Engineer: The target is a minor structural protein, or possibly one domain of it, with this sequence: MAVGFLWNKAKGLQENREKTEDGVRALLKDRLISIHACAVKRNAITYTELERASTMYEAYHGLGGNGTGTAIMEELRRLHIQKDN

The starting minibinder is: DNSKETLKAALRALIPDSESMISKAKSSASSDDDDDEDEAQRRATADFVKNASFQLNLLQKALDFIENDDDDDDDEDDIDDQLHKVRKPLVFQ

Co-folded model of the target and the binder:
């Protein structure tokens, strides 16, 4: 799991940024999938979780992510919203 | 190019999410009793916490790296003159 950013040691800053973008985009997708799975299992989501998911979706989309994030956000918005803690 | 700002925003979103996931996992592991079924789950939780914590560290270092690159690249008149002070070899300690 730790390999994603270690490969940046051999390259310059510009190349490092592009590889970081790829890794971050993949992490954002994975996190959105995880948030979705957890919220669906609970059949509920908090405002804080929804806000974090929305922010991550915007970043995912800005880094070239596609329809998987949009589908997840649509489903998260349909869940019952409960109060934070 | 707005991709740097998007990347900063992505890291700023991932870091709190990773912190929350780790904190929740640690809280579960701390309050679990010594039920026999929990030994394998306890190990999986500990592995998750270890791996997620390392990933969080890498995310924080990546954000710091991008913010330093912003500060150092403002003046690009002569790249060779500025490389000697603004860039270090990529060494993660």
């Amino acid at each position: 799991m730790a390999v994603g950013f270690l490969w940046n040691k051999a390259k310059g800053l510009q190349e490092n940024r592009e590889k970081t973008e790829d890794g971050v985009r993949a992490l954002l997708k994975d996190r959105l999938i995880s948030i979705h799975a957890c919220a669906v299992k609970r059949n509920a989501i908090t405002y804080t979780e929804l806000e974090r998911a929305s922010t991550m979706y915007e970043a995912y989309h800005g880094l070239g992510g596609n329809g998987t994030g949009t589908a997840i956000m649509e489903e998260l918005r349909r869940l019952h919203i409960q109060k934070d803690n | 190019d707005n991709s740097k700002e998007t990347l900063k925003a992505a890291l700023r979103a991932l870091i709190p999410d990773s912190e929350s996931m780790i904190s929740k996992a640690k809280s579960s592991a701390s309050s679990d009793d010594d039920d026999d079924e929990d030994e394998a789950q306890r190990r999986a939780t500990a592995d998750f916490v270890k791996n997620a914590s390392f990933q969080l560290n890498l995310l924080q270092k990546a954000l710091d790296f991008i913010e330093n690159d912003d500060d150092d690249d403002d003046d690009e008149d002569d790249i060779d003159d500025q490389l000697h002070k603004v860039r270090k070899p990529l060494v993660f300690q």

All structures and binding outcomes here are computed rather than measured.

Claim: the binder's Asp80Ala variant binds better than the starting design. Agree or disagree?

Analyst: Agree, it is predicted to bind better. Asp80, in the binder's third helix, has no lasting contact with the target, whereas alanine rests against target Asn16. The binder repositions, its Asp73 forming a salt bridge with target Lys9 and its Asp77 a hydrogen bond with Asn16, while its Lys4 leaves the like-charged target Arg17. A small, uncharged side chain probably lets this helix settle closer. Asp80Ala is carried forward.

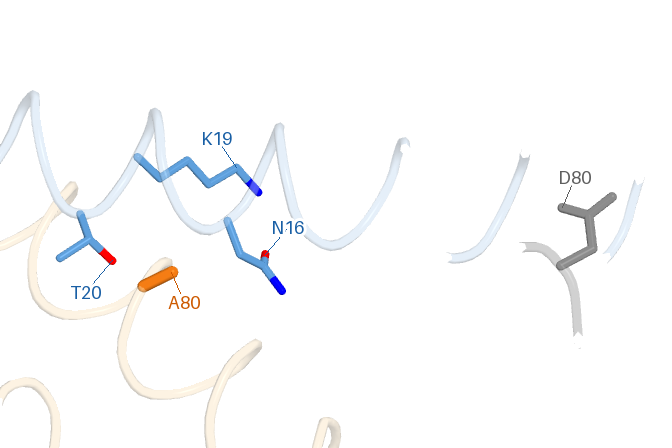
Asp80Ala near target Asn16, Lys19 and Thr20, with the old binder laid onto the new pose; the old side chain is gray, the new one orange and target residues blue. Here and below, any dashes link polar atoms that lie close in one sampled model; a bond that most other predictions lack is treated as absent in the text.

Engineer: Does the Leu83Ile variant bind more tightly than the best design so far?

Analyst: No, predicted binding is essentially unchanged. In the third helix, isoleucine keeps leucine's contact with target Thr20 and adds Gly23, while the binder's Ser18 loses its hydrogen bond to target Arg31. Either hydrophobic shape seems to fit, and leucine stays.

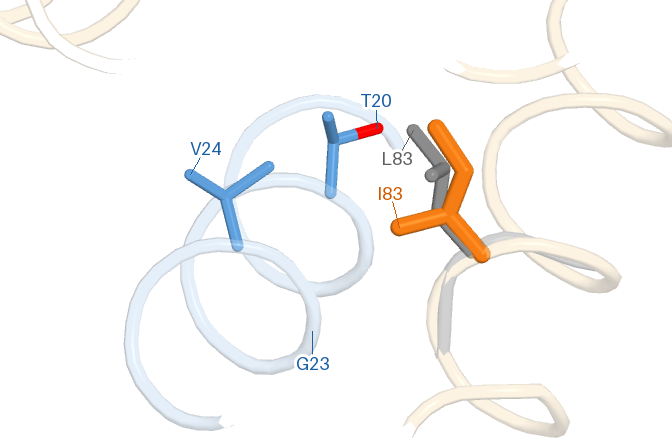
Leu83Ile with target Thr20, Gly23 and Val24.

Engineer: Are Ser18Trp, Leu59Trp, Asp81Tyr and His84Asp tolerated together without loss of affinity?

Analyst: No, predicted affinity falls sharply, and the variant cannot be placed reliably on the target. Before the change, Ser18 hydrogen-bonds to target Arg31, Leu59 grazes target Val24 and Leu27, and Asp81 and His84 engage target Lys19, the aspartate through a salt bridge. The large aromatics may crowd the interface, but no single substitution can be blamed.

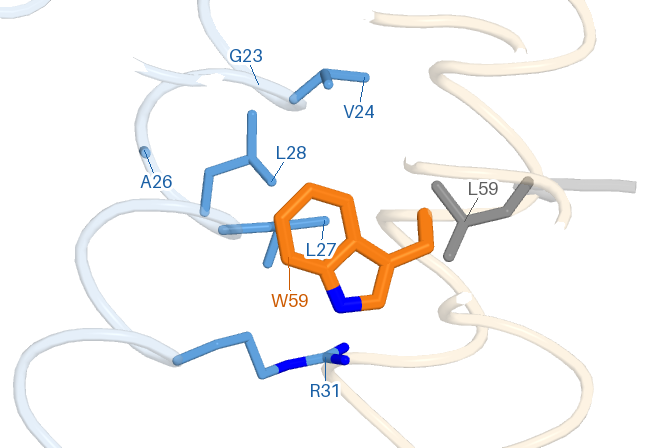
Leu59Trp near target Val24, Leu27 and Arg31, with the variant laid onto the earlier pose.

Engineer: Claim: Met21Lys, Glu76Gln, Leu83Gln and Pro89Trp make a better binder. Agree or disagree?

Analyst: Disagree; the prediction is far worse, again with no dependable binding arrangement. The original residues touch target Arg31, Asn16, Thr20 and Asp30, respectively. Lysine would bring a positive charge near Arg31, and glutamine at 83 would make a hydrophobic contact polar. Either could plausibly contribute.

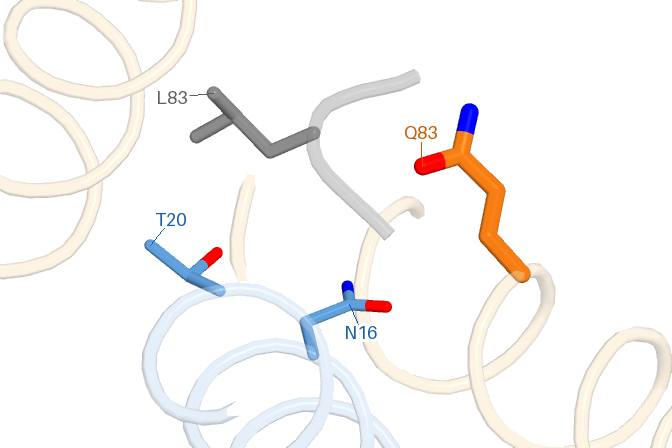
Leu83Gln near target Asn16 and Thr20, with the variant laid onto the earlier pose.

Engineer: Does the variant with Ser18Thr, Ser20Tyr and Asp77Lys bind more tightly?

Analyst: Yes, it is predicted to. In the first helix, threonine preserves the hydrogen bond to target Arg31, and tyrosine lies against target Arg52, which serine does not consistently reach. Lys77 leans on target Asn16 in place of aspartate's hydrogen bond. An aromatic ring suits arginine's broad side chain, though the credit belongs to the group. All three are carried forward.

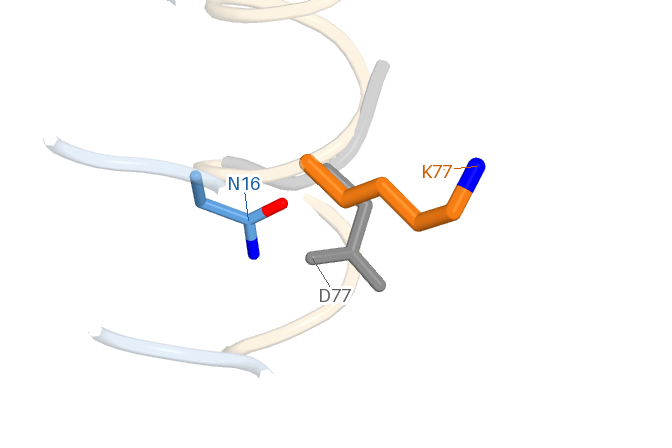
Asp77Lys with target Asn16.

Engineer: Are Ala10Met, Leu59Ala, Asp73Glu and Ala80Leu tolerated?

Analyst: No, the modelled loss of affinity is large. Ala10, in the first helix, sits against target Leu63; methionine instead reaches among target Val24, Leu28, Tyr60 and their neighbours, and the binder moves. Ala59 loses a light touch on target Leu27, Glu73 lacks the salt bridge to target Lys9, and Leu80 meets target Thr20 instead of Asn16. Enlarging two interface alanines may push the helices out of place, despite methionine's added contacts.

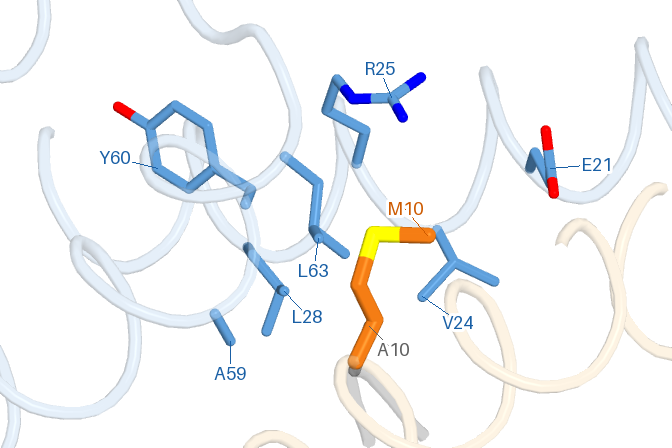
Ala10Met among target Val24, Leu28, Tyr60 and Leu63.

Engineer: Claim: Gln82Gly improves on the best design so far. Agree or disagree?

Analyst: Disagree; it is predicted to be about equal. Neither residue engages the target from this third-helix position. Glycine can loosen a helix, but no cost is apparent, and glutamine stays.

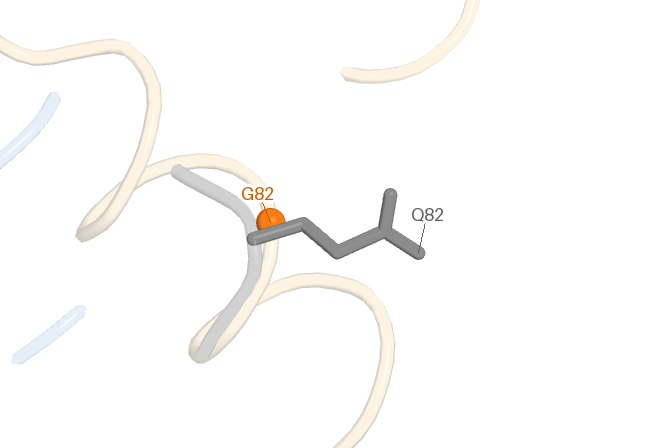
Gln82Gly, with no target residue close enough to draw.

Engineer: Do Glu76Asp, Arg87Leu, Pro89Met and Phe92Ala tighten binding?

Analyst: No, computed binding hardly changes. The shorter Asp76 gives up a salt bridge with target Arg17 but hydrogen-bonds to Asn16, and the binder's Asp1 pairs with Arg17 instead. In the closing loop, Leu87 keeps contact with target Ala26 and exchanges Gly23 for Asp22, Met89 loses target Asp30, and position 92 remains unengaged. Gains and losses may cancel, and none is kept.

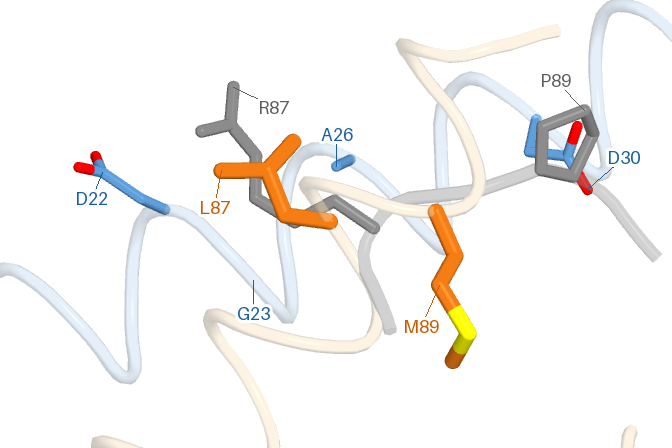
Arg87Leu and Pro89Met near target Asp22, Gly23, Ala26 and Asp30.

Engineer: Are Thr6Ala, Asp73Glu, Asp81Gln and Arg87Val tolerated?

Analyst: Yes, and predicted affinity even improves. Val87 lies against target Ala26 and Leu27, a nonpolar patch that plausibly suits valine, where arginine touches Gly23 and Ala26. Ala6 only brushes target Gly62 and Leu63, which threonine contacts more fully. Glu73 now meets target Gly12, and positions 73 and 81 give up their salt bridges to target Lys9 and Lys19, so those appear dispensable here. The source of the gain is not isolated, and all four are carried forward.

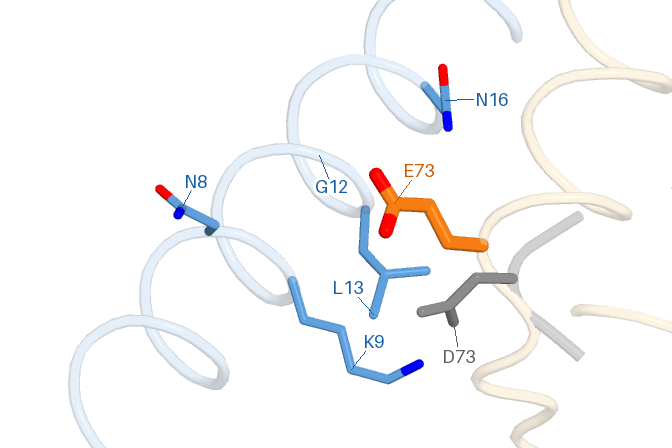
Asp73Glu near target Lys9, Gly12, Leu13 and Asn16.

Engineer: Claim: Leu7Ile, Glu76His, Lys77Arg and Val87Ile give a better binder. Agree or disagree?

Analyst: Disagree; the prediction is about level. In the first helix, Ile7 keeps target Glu21 but trades Thr20 and Val24 for Arg17, while the binder's Leu11 picks up Val24, perhaps compensating. His76 loses the salt bridge to target Arg17, Arg77 still touches target Asn16, and Ile87 only skims target Leu27. Nothing is carried forward.

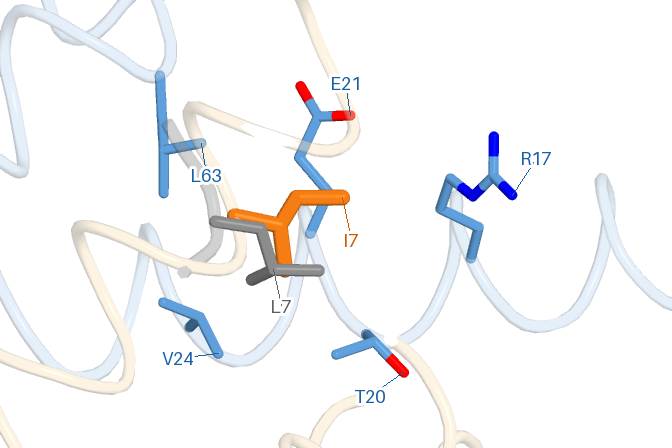
Leu7Ile with target Arg17, Thr20, Glu21 and Val24.

Engineer: Does the Phe48Lys, Ile79Val and Leu90Val variant bind more tightly?

Analyst: No, expected binding is much the same. Position 48, in the second helix, makes no target contact either way. The smaller valines lose Ile79's faint touch on target Thr20 and Leu90's contact with target Asp30, which the binder's Val87 takes up. These look like peripheral contacts, and the best design so far stands.

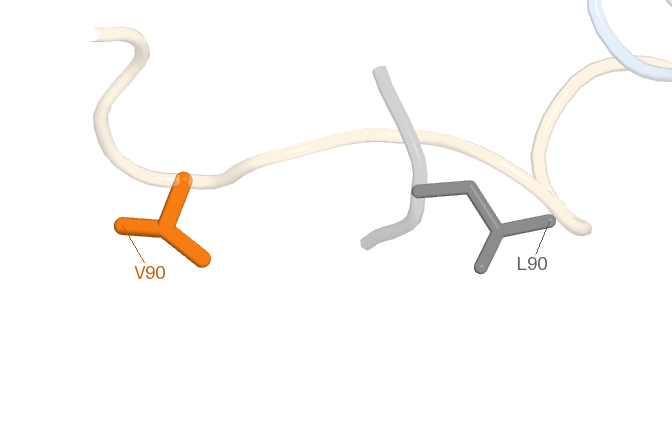
Leu90Val, with the old binder laid onto the new pose and no target residue close enough to draw.

Engineer: Are Glu5Gln, Ser31Lys and Asp34Ala tolerated?

Analyst: Yes, with predicted affinity about unchanged. Position 5 in the first helix and loop positions 31 and 34 do not engage the target before or after, which probably explains why their charge matters little. They are not kept.

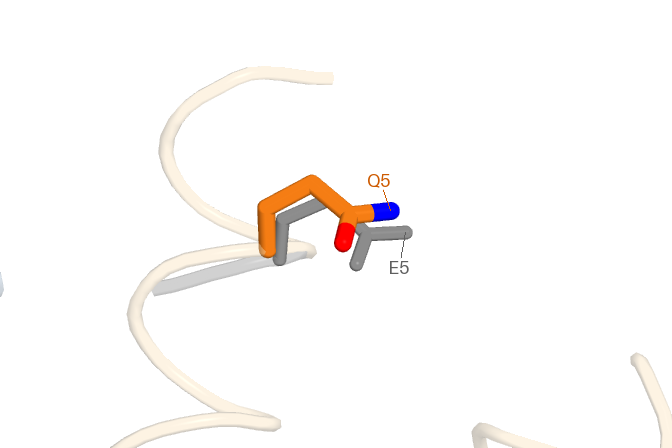
Glu5Gln, with no target residue close enough to draw.

Engineer: Claim: Leu7Met, Thr18Asp, Ile79Pro and Leu90Arg bind better than the best design so far. Agree or disagree?

Analyst: Disagree; the variant is predicted to bind far worse. Met7 adds target Leu63 to leucine's contacts, and Asp18 turns the hydrogen bond with target Arg31 into a salt bridge. But Pro79 and Arg90 make no lasting contact, the binder is displaced, and its Glu73 and Glu76 come away from target Gly12 and Asn16. Proline breaks backbone hydrogen bonding, so a distorted third helix is a likely, though unproven, cause.

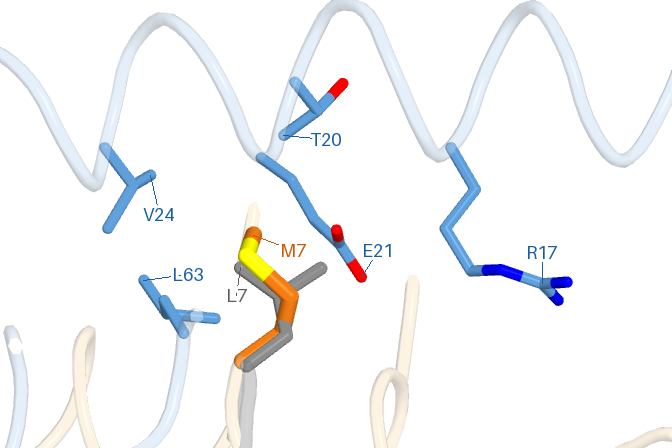
Leu7Met with target Thr20, Glu21, Val24 and Leu63.

Engineer: Do Asp17Asn, Glu73Phe, Glu76Tyr and Leu90Ala give tighter binding?

Analyst: No, predicted binding is weaker. The binder's Asp17 forms salt bridges with target Arg31 and Arg52; neutral asparagine still touches target Met56 but replaces those bridges with a hydrogen bond to Arg31. Tyr76 exchanges the salt bridge to target Arg17 for a hydrogen bond to Thr20, Phe73 moves from target Gly12 to Leu13, and Ala90 loses target Asp30. Since other variants drop the bridge at 76 without evident cost, the lost charge at 17 is the stronger suspect.

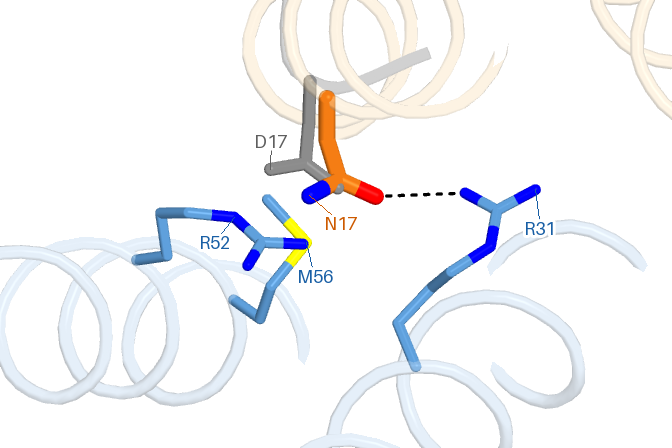
Asp17Asn with target Arg31, Arg52 and Met56.

Engineer: Are Asp1Ser, Ala46Arg, Phe48Lys and Leu90Val tolerated?

Analyst: Yes, and computed affinity improves. None of the new residues holds a contact with the target, and Val90 again loses target Asp30. Elsewhere, the binder's Leu83 gains target Val24 and its Asp71 leaves target Lys9. These contacts do not readily explain the gain, and Phe48Lys and Leu90Val brought none in their earlier combination. All four are carried forward.

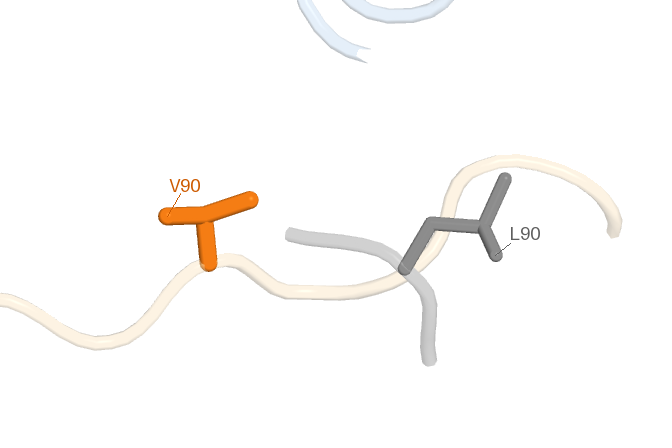
Leu90Val, with the old binder laid onto the new pose and no target residue near enough to show.

Engineer: Claim: the Asp38Pro variant is a better binder. Agree or disagree?

Analyst: Disagree; it is modelled as about equal. Neither residue touches the target. Position 38 lies near the start of the second helix, where proline is generally easier to accommodate. Aspartate stays.

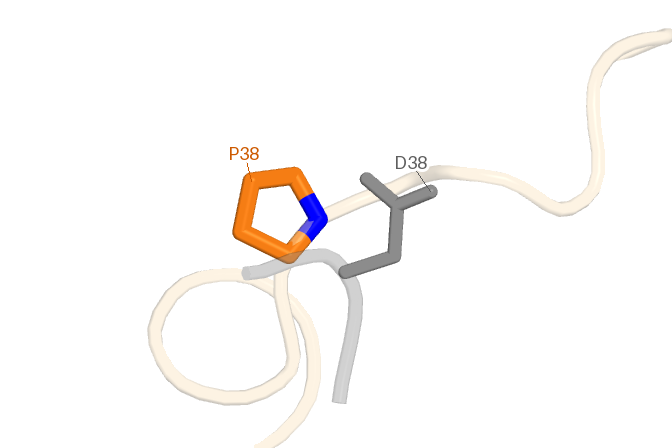
Asp38Pro, with no target residue close enough to draw.

Engineer: Does the variant with Met21Glu, Glu76Thr, Ala80Asp and Val87Trp bind more tightly?

Analyst: No, predicted binding is far weaker, and the binder sits differently. Glu21 forms a salt bridge with target Arg52 in place of methionine's contact with Arg31, and Thr76 loses target Asn16 and Arg17. Asp80 moves from target Lys19 and Thr20 to Glu15 and the Asn16 backbone, while Trp87 leaves target Ala26 and Leu27 for the distant Trp7. Restoring aspartate at 80 undoes an earlier gain, and bulky tryptophan may also dislodge the binder.

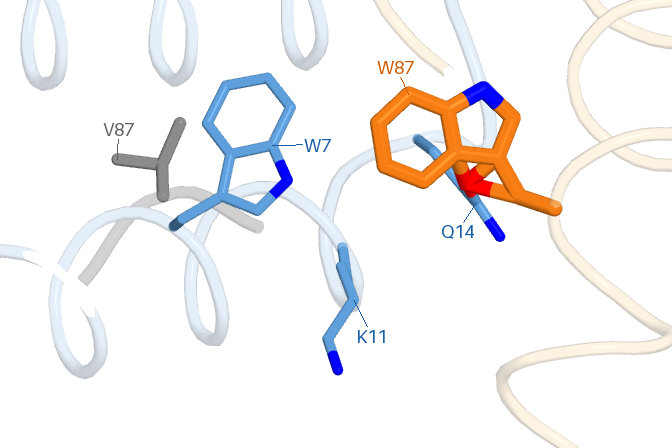
Val87Trp near target Trp7, Lys11 and Gln14, with the old binder laid onto the new pose.

Engineer: Which design is best overall?

Analyst: The variant that adds Asp1Ser, Ala46Arg, Phe48Lys and Leu90Val to the earlier gains. It has a confidently modelled interface and is predicted to bind far better than the start. Its sequence is: SNSKEALKAALRALIPDTEYMISKAKSSASSDDDDDEDEAQRRATRDKVKNASFQLNLLQKALDFIENDDDDEDDEKDIAQQLHKVVKPVVFQ

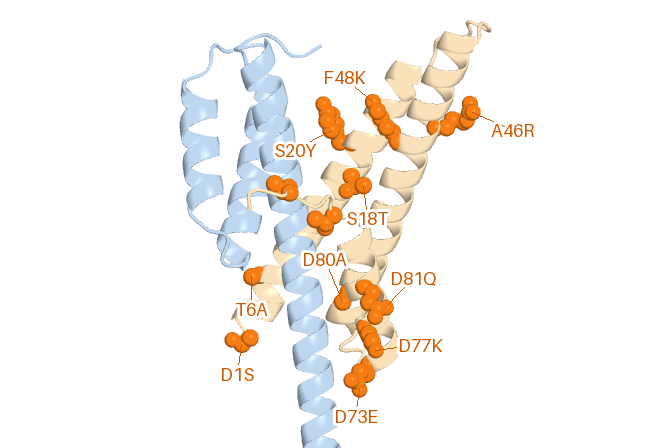
The final complex, with the target pale blue, the binder pale orange and side chains that differ from the start as orange spheres.

Engineer: What does this target want from a binder?

Analyst: The predictions favor an interface carried by the binder's first and third helices. In the first, hydrophobic Leu7 and Leu14 cover target Val24, Leu27 and Leu28, with small Ala10 against Leu63. Target Arg31 and Arg52 are met by a negative charge at binder position 17, a small hydroxyl residue at 18, tyrosine at 20 and methionine at 21.

In the third helix, they favor alanine at 80, the only gain traced to a single substitution, and leucine or isoleucine at 83, against target Thr20. The binder's Glu73 and His84 add backbone hydrogen bonds with target Asn16 and Lys19, and a modest hydrophobic residue at loop position 87 suits target Ala26 and Leu27.

They disfavor aspartate at 80 and, on evidence from grouped substitutions only, bulk at 10, 18, 59 or 80, tryptophan at 87, a polar residue at 83, a neutral one at 17 and proline within the third helix. Extra contacts or salt bridges seem to count for little when the two helices lose their fit against the target.